The target is a bacterial DUF3303 domain-containing protein.

Target sequence: MKVLFVEGKNPEPLHQLARQHPYPYRLLHRPEQGLYLLEIWAYGPELETAAMALEGFRSWSFELLEEGLRRP

Starting minibinder: QEFRQMKFILKGMNADPEDIDLAMKTLEKAEGKDPDDIRWEAMDFFKEMRESKPGSSEADRLMQEVITFLLSQ

Here is the predicted structure of the unmutated complex.
């Protein structure tokens, strides 16, 4: 499972990116630093390209181990 | 208990001692926080590891274990 993260100071482009696809997501805020983090549980080069096109944002992806997510 | 188990796993991993120490400190900061704050701790750990150990397969494996664990909380 691959998760995409996009971080920046302006939440509006993050909301727009989240609305453009059907994937589960979280939008988090760190008030101390004025940062927002979009966490998208998605896989695909189109989404990664869209995230990379956002000026002033940082993005990265993570390949997750599924074992921990399935423990009762 | 789950944090205790993860700390034990980290001590047995094949990574630089300084990276394992950072991972351990990250788990200690995250323990007891709500899921959103835990995610911010995971991001701080990731950013520091990416700056100090770019391209290291051992560091990548360590990050994968720690980030997967923290995101599951």

All structures and binding outcomes here are predictions from modelled complexes, not measurements.

## Mutant 1

The starting design, our first template, receives p.Lys47Glu + p.Ile67Phe. Binder Lys47 forms a salt bridge with target Glu7 and lies against Trp60, near Arg58; binder Ile67 touches target Phe62. The predicted interface is far less stable, with no reliable pose. Glutamate may repel target Glu7, and phenylalanine may crowd target Phe62.

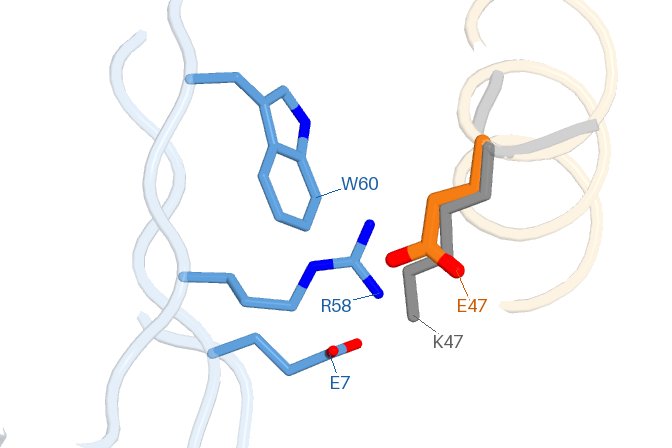
The p.Lys47Glu site with target Glu7, Arg58 and Trp60; old side chains are gray, new ones orange and target residues blue. These views use one predicted model apiece and draw its polar contacts as dashes; the description keeps to bonds found in a majority of the models.

## Mutant 2

In p.Arg39Tyr + p.Arg50Leu + p.Thr68Met, binder Arg39 starts out against target Arg26 and Leu28, paired with Glu39. Binder Arg50 grazes target Trp60, and binder Thr68 hydrogen-bonds to target Leu65's backbone. Against the template, predicted binding is much weaker. No dependable complex emerges, perhaps because two polar anchors go at once.

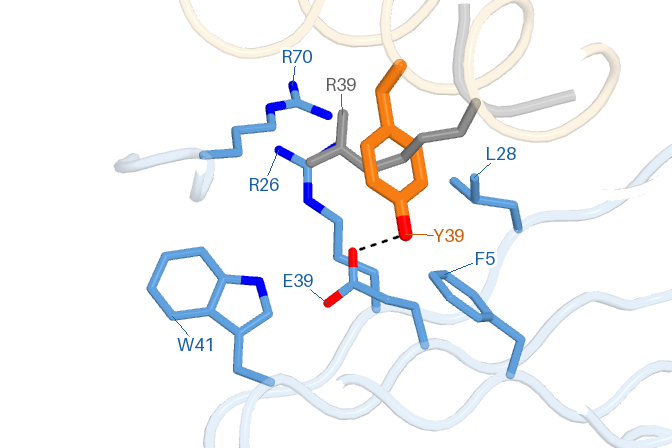
The p.Arg39Tyr site with target Arg26, Leu28 and Glu39.

## Mutant 3

Next is p.Met43Phe + p.Ala59Asp. Binder Met43 rests on target Phe5, Leu37 and Trp60, while binder Ala59 has no lasting contact. Our model estimates that the pair boosts binding, and this becomes the template.

Phe43 keeps those partners and reaches target Glu7, and binder Phe46 now meets target Phe5, though some packing is lost elsewhere. A flat ring plausibly fills this hydrophobic patch on the target's sheet better. Asp59 stays off the interface, but its contribution is not isolated.

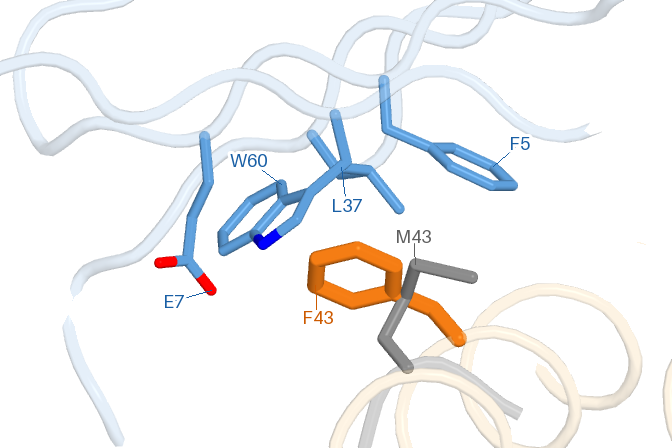
The p.Met43Phe site with target Phe5, Glu7, Leu37 and Trp60.

## Mutant 4

With p.Pro35Ser + p.Lys47Met + p.Gln64Lys, we replace a proline lacking steady contacts, the lysine paired with target Glu7, and a glutamine that touches target Phe62 and Leu65 and hydrogen-bonds to Glu63's backbone. The modelled interface is far less stable and has no trustworthy pose. Lysine may be a poor substitute for the amide at that backbone.

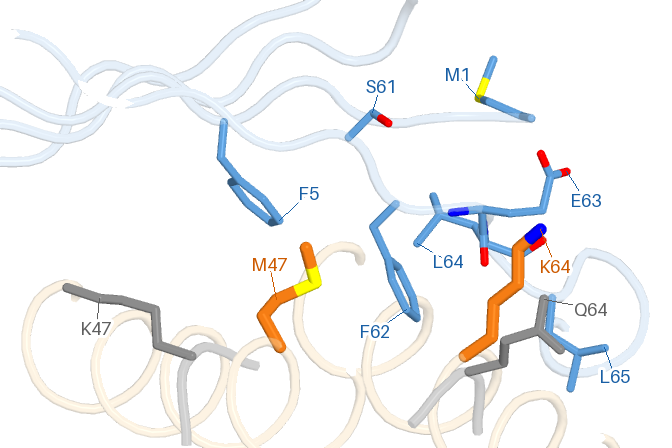
The p.Lys47Met and p.Gln64Lys sites with target Phe62, Glu63 and Leu65.

## Mutant 5

The edits p.Arg39Tyr + p.Asp44Asn alter the binder's salt-bridge partners for target Glu39 and Arg30, respectively. Predicted binding is much weaker than the template's, and docking is uncertain. Tyrosine may be too bulky beside target Arg26, while asparagine lacks the charge to complement target Arg30.

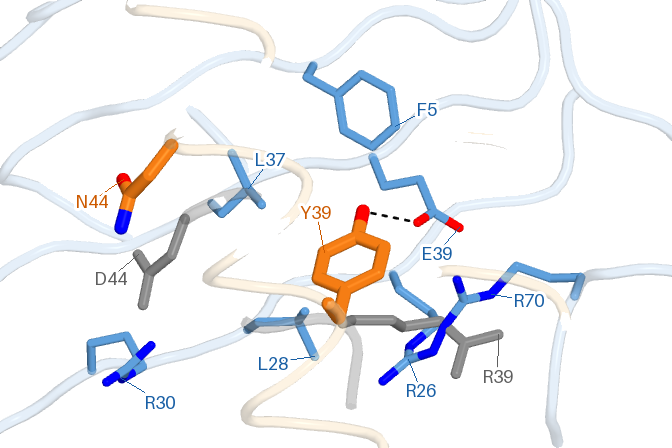
The p.Arg39Tyr and p.Asp44Asn sites with target Arg26, Arg30 and Glu39.

## Mutant 6

Here p.Arg39His + p.Gln64Lys changes the binder's contacts with target Glu39 and the backbone of target Glu63. The model estimates sharply diminished binding, without a convincing pose. Sharing Lys64 with mutant 4 makes that edit a suspect, though it is not tested alone.

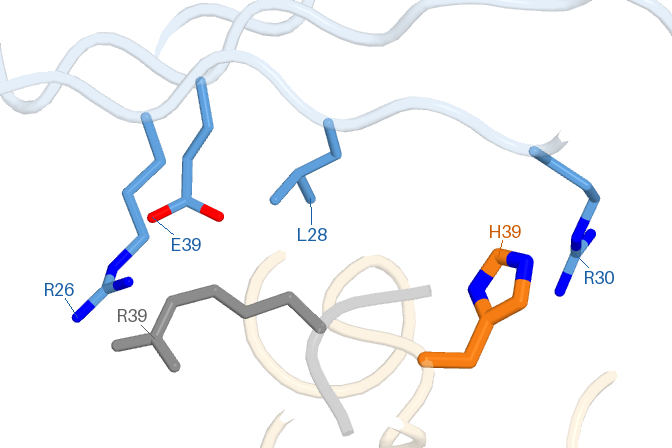
The p.Arg39His site with target Arg26, Leu28 and Glu39.

## Mutant 7

In p.Asp16Ser + p.Met63Glu, the aspartate sits in a binder loop without stable target contact, and the methionine leans on target Phe62. The interface is predicted to be much less stable, with no clear pose. A carboxylate against that ring would probably shed water with little compensation.

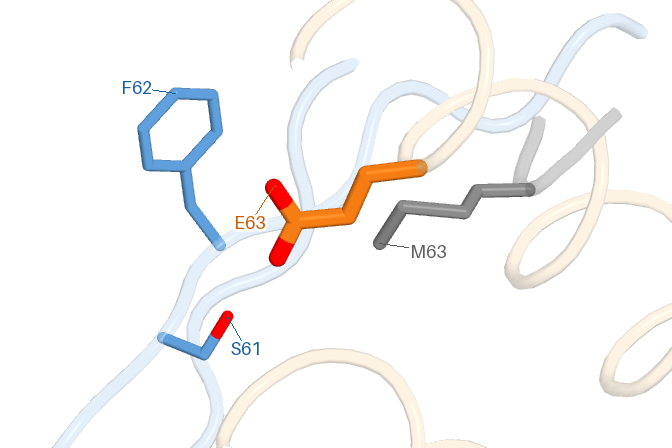
The p.Met63Glu site with target Ser61 and Phe62.

## Mutant 8

Now comes p.Asp44Glu + p.Thr68Glu + p.Ser72Lys. Binder Asp44 pairs with target Arg30, binder Thr68 touches and hydrogen-bonds to target Leu65, and binder Ser72 has no regular partner. Compared with the template, computed binding is far weaker.

Glu44 loses the salt bridge and approaches the like charge of target Glu7, suggesting that side-chain length matters here. Glu68 keeps the backbone bond but packs against target Leu64, and binder Glu65 loses target Leu65. Lys72 finds no partner.

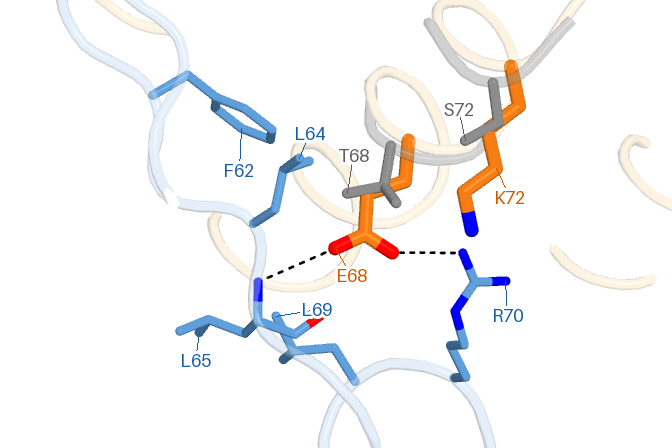
The p.Thr68Glu and p.Ser72Lys sites with target Leu64, Leu65 and Leu69.

## Mutant 9

For p.Ile9Phe + p.Arg61Val + p.Leu71Met, binder Ile9 is off the interface, binder Arg61 lies along target Leu65, and binder Leu71 touches target Glu39 and Trp41. Our model estimates diminished binding. Met71 adds target Phe5 and Leu64, but Val61 loses its contact and Phe9 makes none. That loss, or strain within the binder, may outweigh the extra packing.

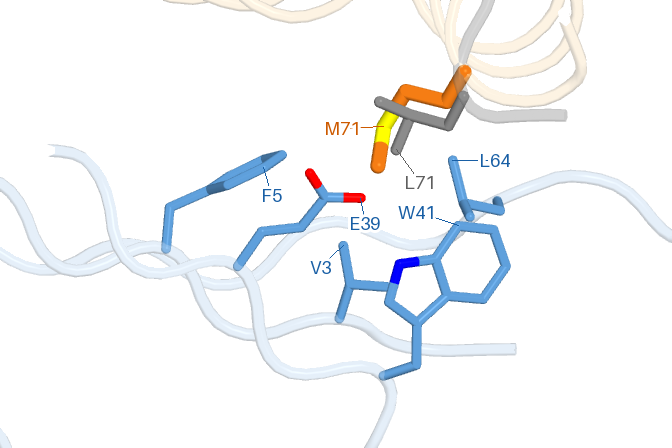
The p.Leu71Met site with target Phe5, Glu39, Trp41 and Leu64.

## Mutant 10

The pair p.Phe43Leu + p.Arg50Gln replaces the ring contacting target Phe5, Glu7, Leu37 and Trp60, and an arginine brushing target Ser61 and Phe62. The modelled interface is far less stable. The binder docks differently, with Leu43 on target Trp41 and Gln50 disengaged. Leucine may cover the original patch too poorly to hold the pose.

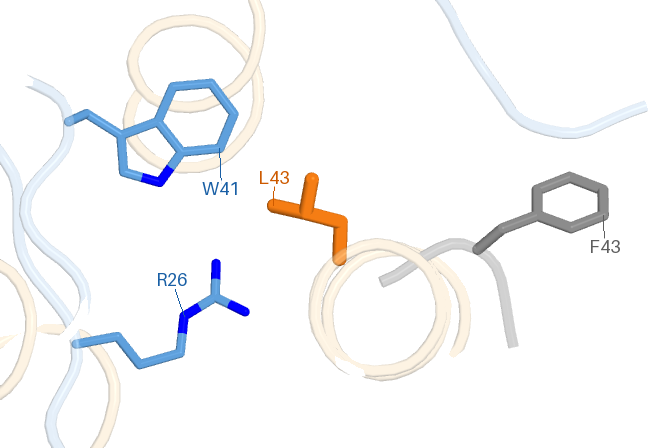
The p.Phe43Leu site with target Arg26 and Trp41.

## Mutant 11

The next combination is p.Arg39His + p.Lys47Met + p.Ile67Val. Binder Arg39 pairs with target Glu39 but sits near positive Arg26; binder Lys47 bridges to target Glu7, across Trp60 and near positive Arg58; binder Ile67 touches target Phe62. Predicted binding is stronger than the template's, so all three edits carry forward.

His39 hydrogen-bonds to target Glu39 and still packs against Arg26. Met47 retains target Trp60, and Val67 retains target Phe62. Binder Thr68 gains target Leu64, while binder Trp40 and Phe43 lose target Leu35 and Glu7, respectively. Relief of like-charge repulsion may repay the lost salt bridges, though no edit can be credited alone. Since His39 and Met47 are tolerated here, suspicion of Lys64 in mutants 4 and 6 grows.

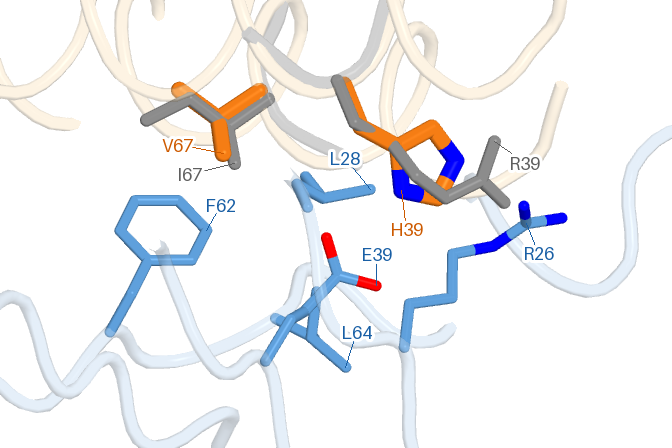
The p.Arg39His and p.Ile67Val sites with target Arg26, Glu39 and Phe62.

## Mutant 12

In p.Gln1Ser + p.Glu18Ala + p.Ala42Gly, only the glutamine meets the target, skimming Arg71 and Pro72. The model estimates greatly diminished binding and cannot place the binder reliably. The contacts don't explain this, although glycine could loosen the binder's third helix, which carries much of the interface.

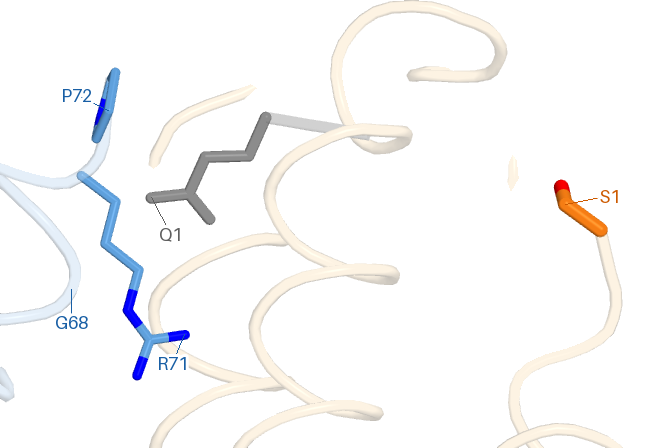
The p.Gln1Ser site with target Gly68, Arg71 and Pro72.

## Mutant 13

With p.Met24Leu + p.Met63Glu, one methionine is away from the interface and the other rests on target Phe62. The predicted interface is far less stable, and the pose unresolved. This echoes mutant 7 with a different companion edit, suggesting that Glu63 in the binder is the liability.

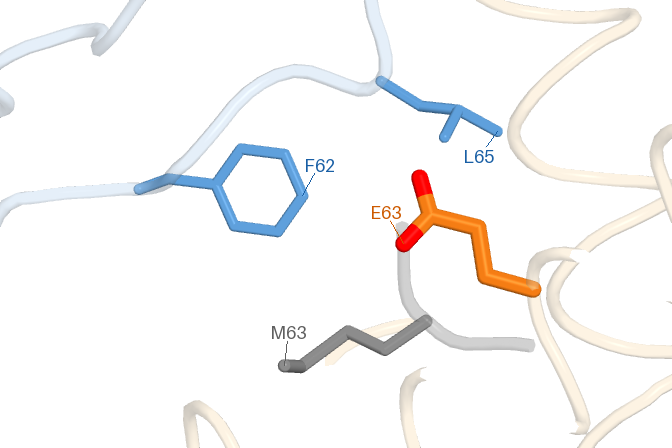
The p.Met63Glu site with target Phe62 and Leu65.

## Mutant 14

The edits p.Gln1Ser + p.Glu51Lys + p.Asp60Arg affect a glancing contact with target Arg71 and Pro72 and two acids without steady partners. Relative to the template, predicted binding is much weaker, with no credible pose. Direct contacts offer no explanation; the two charge reversals might disturb the binder's helices or longer-range electrostatics.

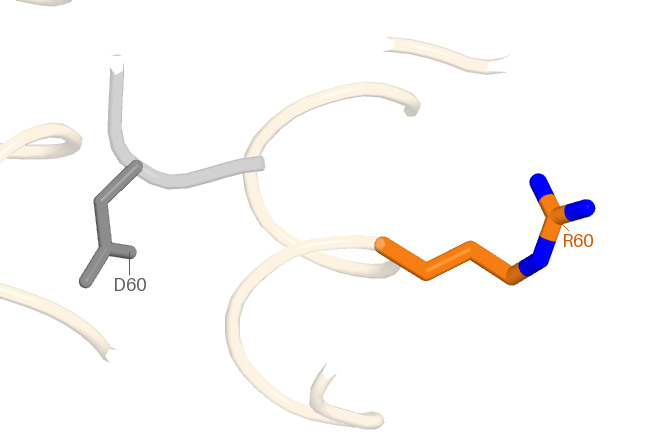
The p.Asp60Arg site, with no target residue close enough to draw.

## Mutant 15

In p.Arg50Phe + p.Met63Ser + p.Glu65Ile, the old residues touch target Trp60, Phe62 and Leu65, respectively, and the glutamate also pairs with target Arg71. Our model estimates a large drop in binding. The pose shifts: Phe50 and Ile65 make no lasting contact, Ser63 only grazes target Trp41, and binder Gln64 and Thr68 lose target Phe62 and Leu64. Removing hydrophobic cover and a salt bridge plausibly unseats the fourth helix.

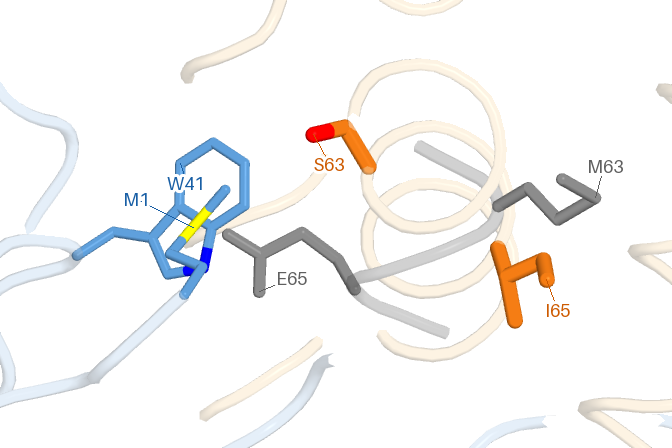
The p.Met63Ser and p.Glu65Ile sites with target Met1 and Trp41.

## Mutant 16

Next is p.Met6Gly + p.Phe43Ile. Binder Met6 brushes target Arg71, and binder Phe43 covers target Phe5, Leu37 and Trp60. The modelled interface is much less stable. Gly6 skims target Leu69 and Ile43 keeps the ring's partners, but binder Trp40 loses its hydrogen bond to target His29's backbone. As with leucine, a branched side chain may fit poorly, though glycine could also weaken the first helix.

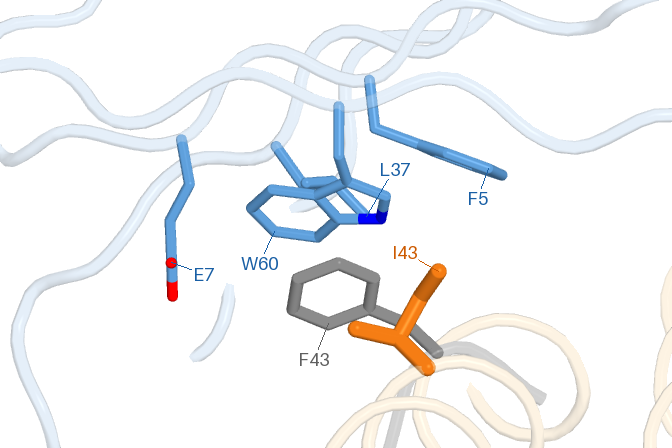
The p.Phe43Ile site with target Phe5, Leu37 and Trp60.

## Mutant 17

For p.Pro35Ser + p.Glu48Lys, the proline lightly touches target Arg26 and the glutamate has no steady partner. Predicted binding is about equivalent to that of the template, which stays. Ser35 hydrogen-bonds to target Arg26, Lys48 remains unengaged, and binder Arg61 nears the like charge of target Arg71. The new bond may be worth little, or be offset.

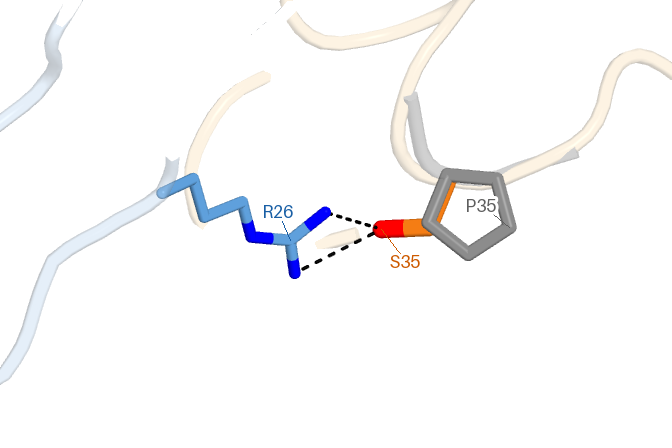
The p.Pro35Ser site with target Arg26.

## Mutant 18

The pair p.Asp60Arg + p.Gln64Lys replaces an acid outside the interface and the glutamine engaging target Phe62 and Glu63's backbone. The model estimates severely diminished binding, with no settled pose. Both edits have appeared in poorly docking mutants, so either could be responsible.

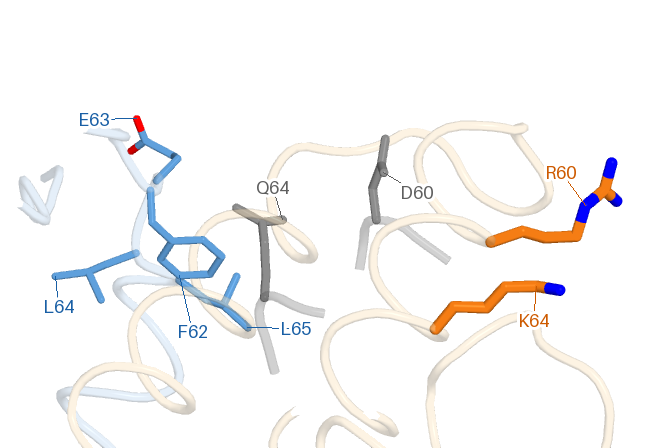
The p.Gln64Lys and p.Asp60Arg sites with target Phe62, Glu63 and Leu65.

## The final design

The best design is mutant 11, carrying p.Arg39His + p.Met43Phe + p.Lys47Met + p.Ala59Asp + p.Ile67Val. It is predicted to bind far better than the start, with a confidently modelled interface.

Final sequence: QEFRQMKFILKGMNADPEDIDLAMKTLEKAEGKDPDDIHWEAFDFFMEMRESKPGSSEDDRLMQEVVTFLLSQ

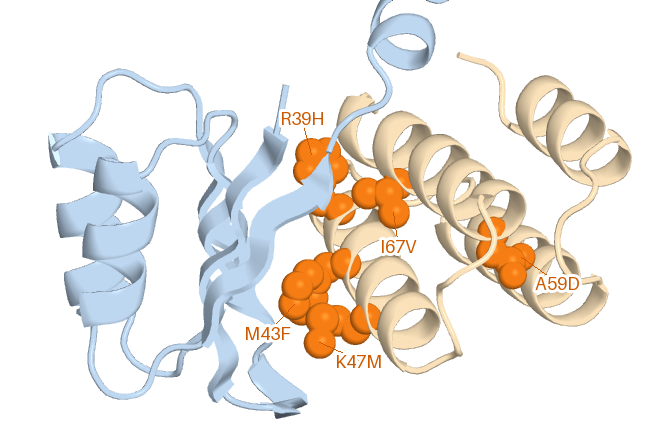
The final complex, target pale blue and binder pale orange, with changed side chains as orange spheres.

## What the target wants

The predictions favor two binder helices laying hydrophobic side chains across the target's sheet. On the third helix, Phe43 and Phe46 cover target Phe5 and Trp60, with Met47 and Arg50 also against Trp60. Binder Trp40 spans target Leu28 to Arg30, Tyr36 and Leu37. Short acids at binder positions 36 and 44 pair with target Arg26 and Arg30, while binder His39 offers target Glu39 a hydrogen bond without arginine's charge.

On the fourth helix, the models favor Met63 and a compact aliphatic residue at 67 against target Phe62. Binder Gln64 and Thr68 hydrogen-bond to the target's backbone at Glu63 and Leu65, and binder Glu65 pairs with target Arg71.

The substitutions to avoid, all inferred from combined edits, are leucine or isoleucine at binder position 43, tyrosine at 39, glutamate or serine at 63, lysine at 64, and replacements of Asp44, Arg50 or Thr68. Helical glycines and a positive charge at binder position 60 also accompany poor predictions, so even residues that barely meet the target deserve care.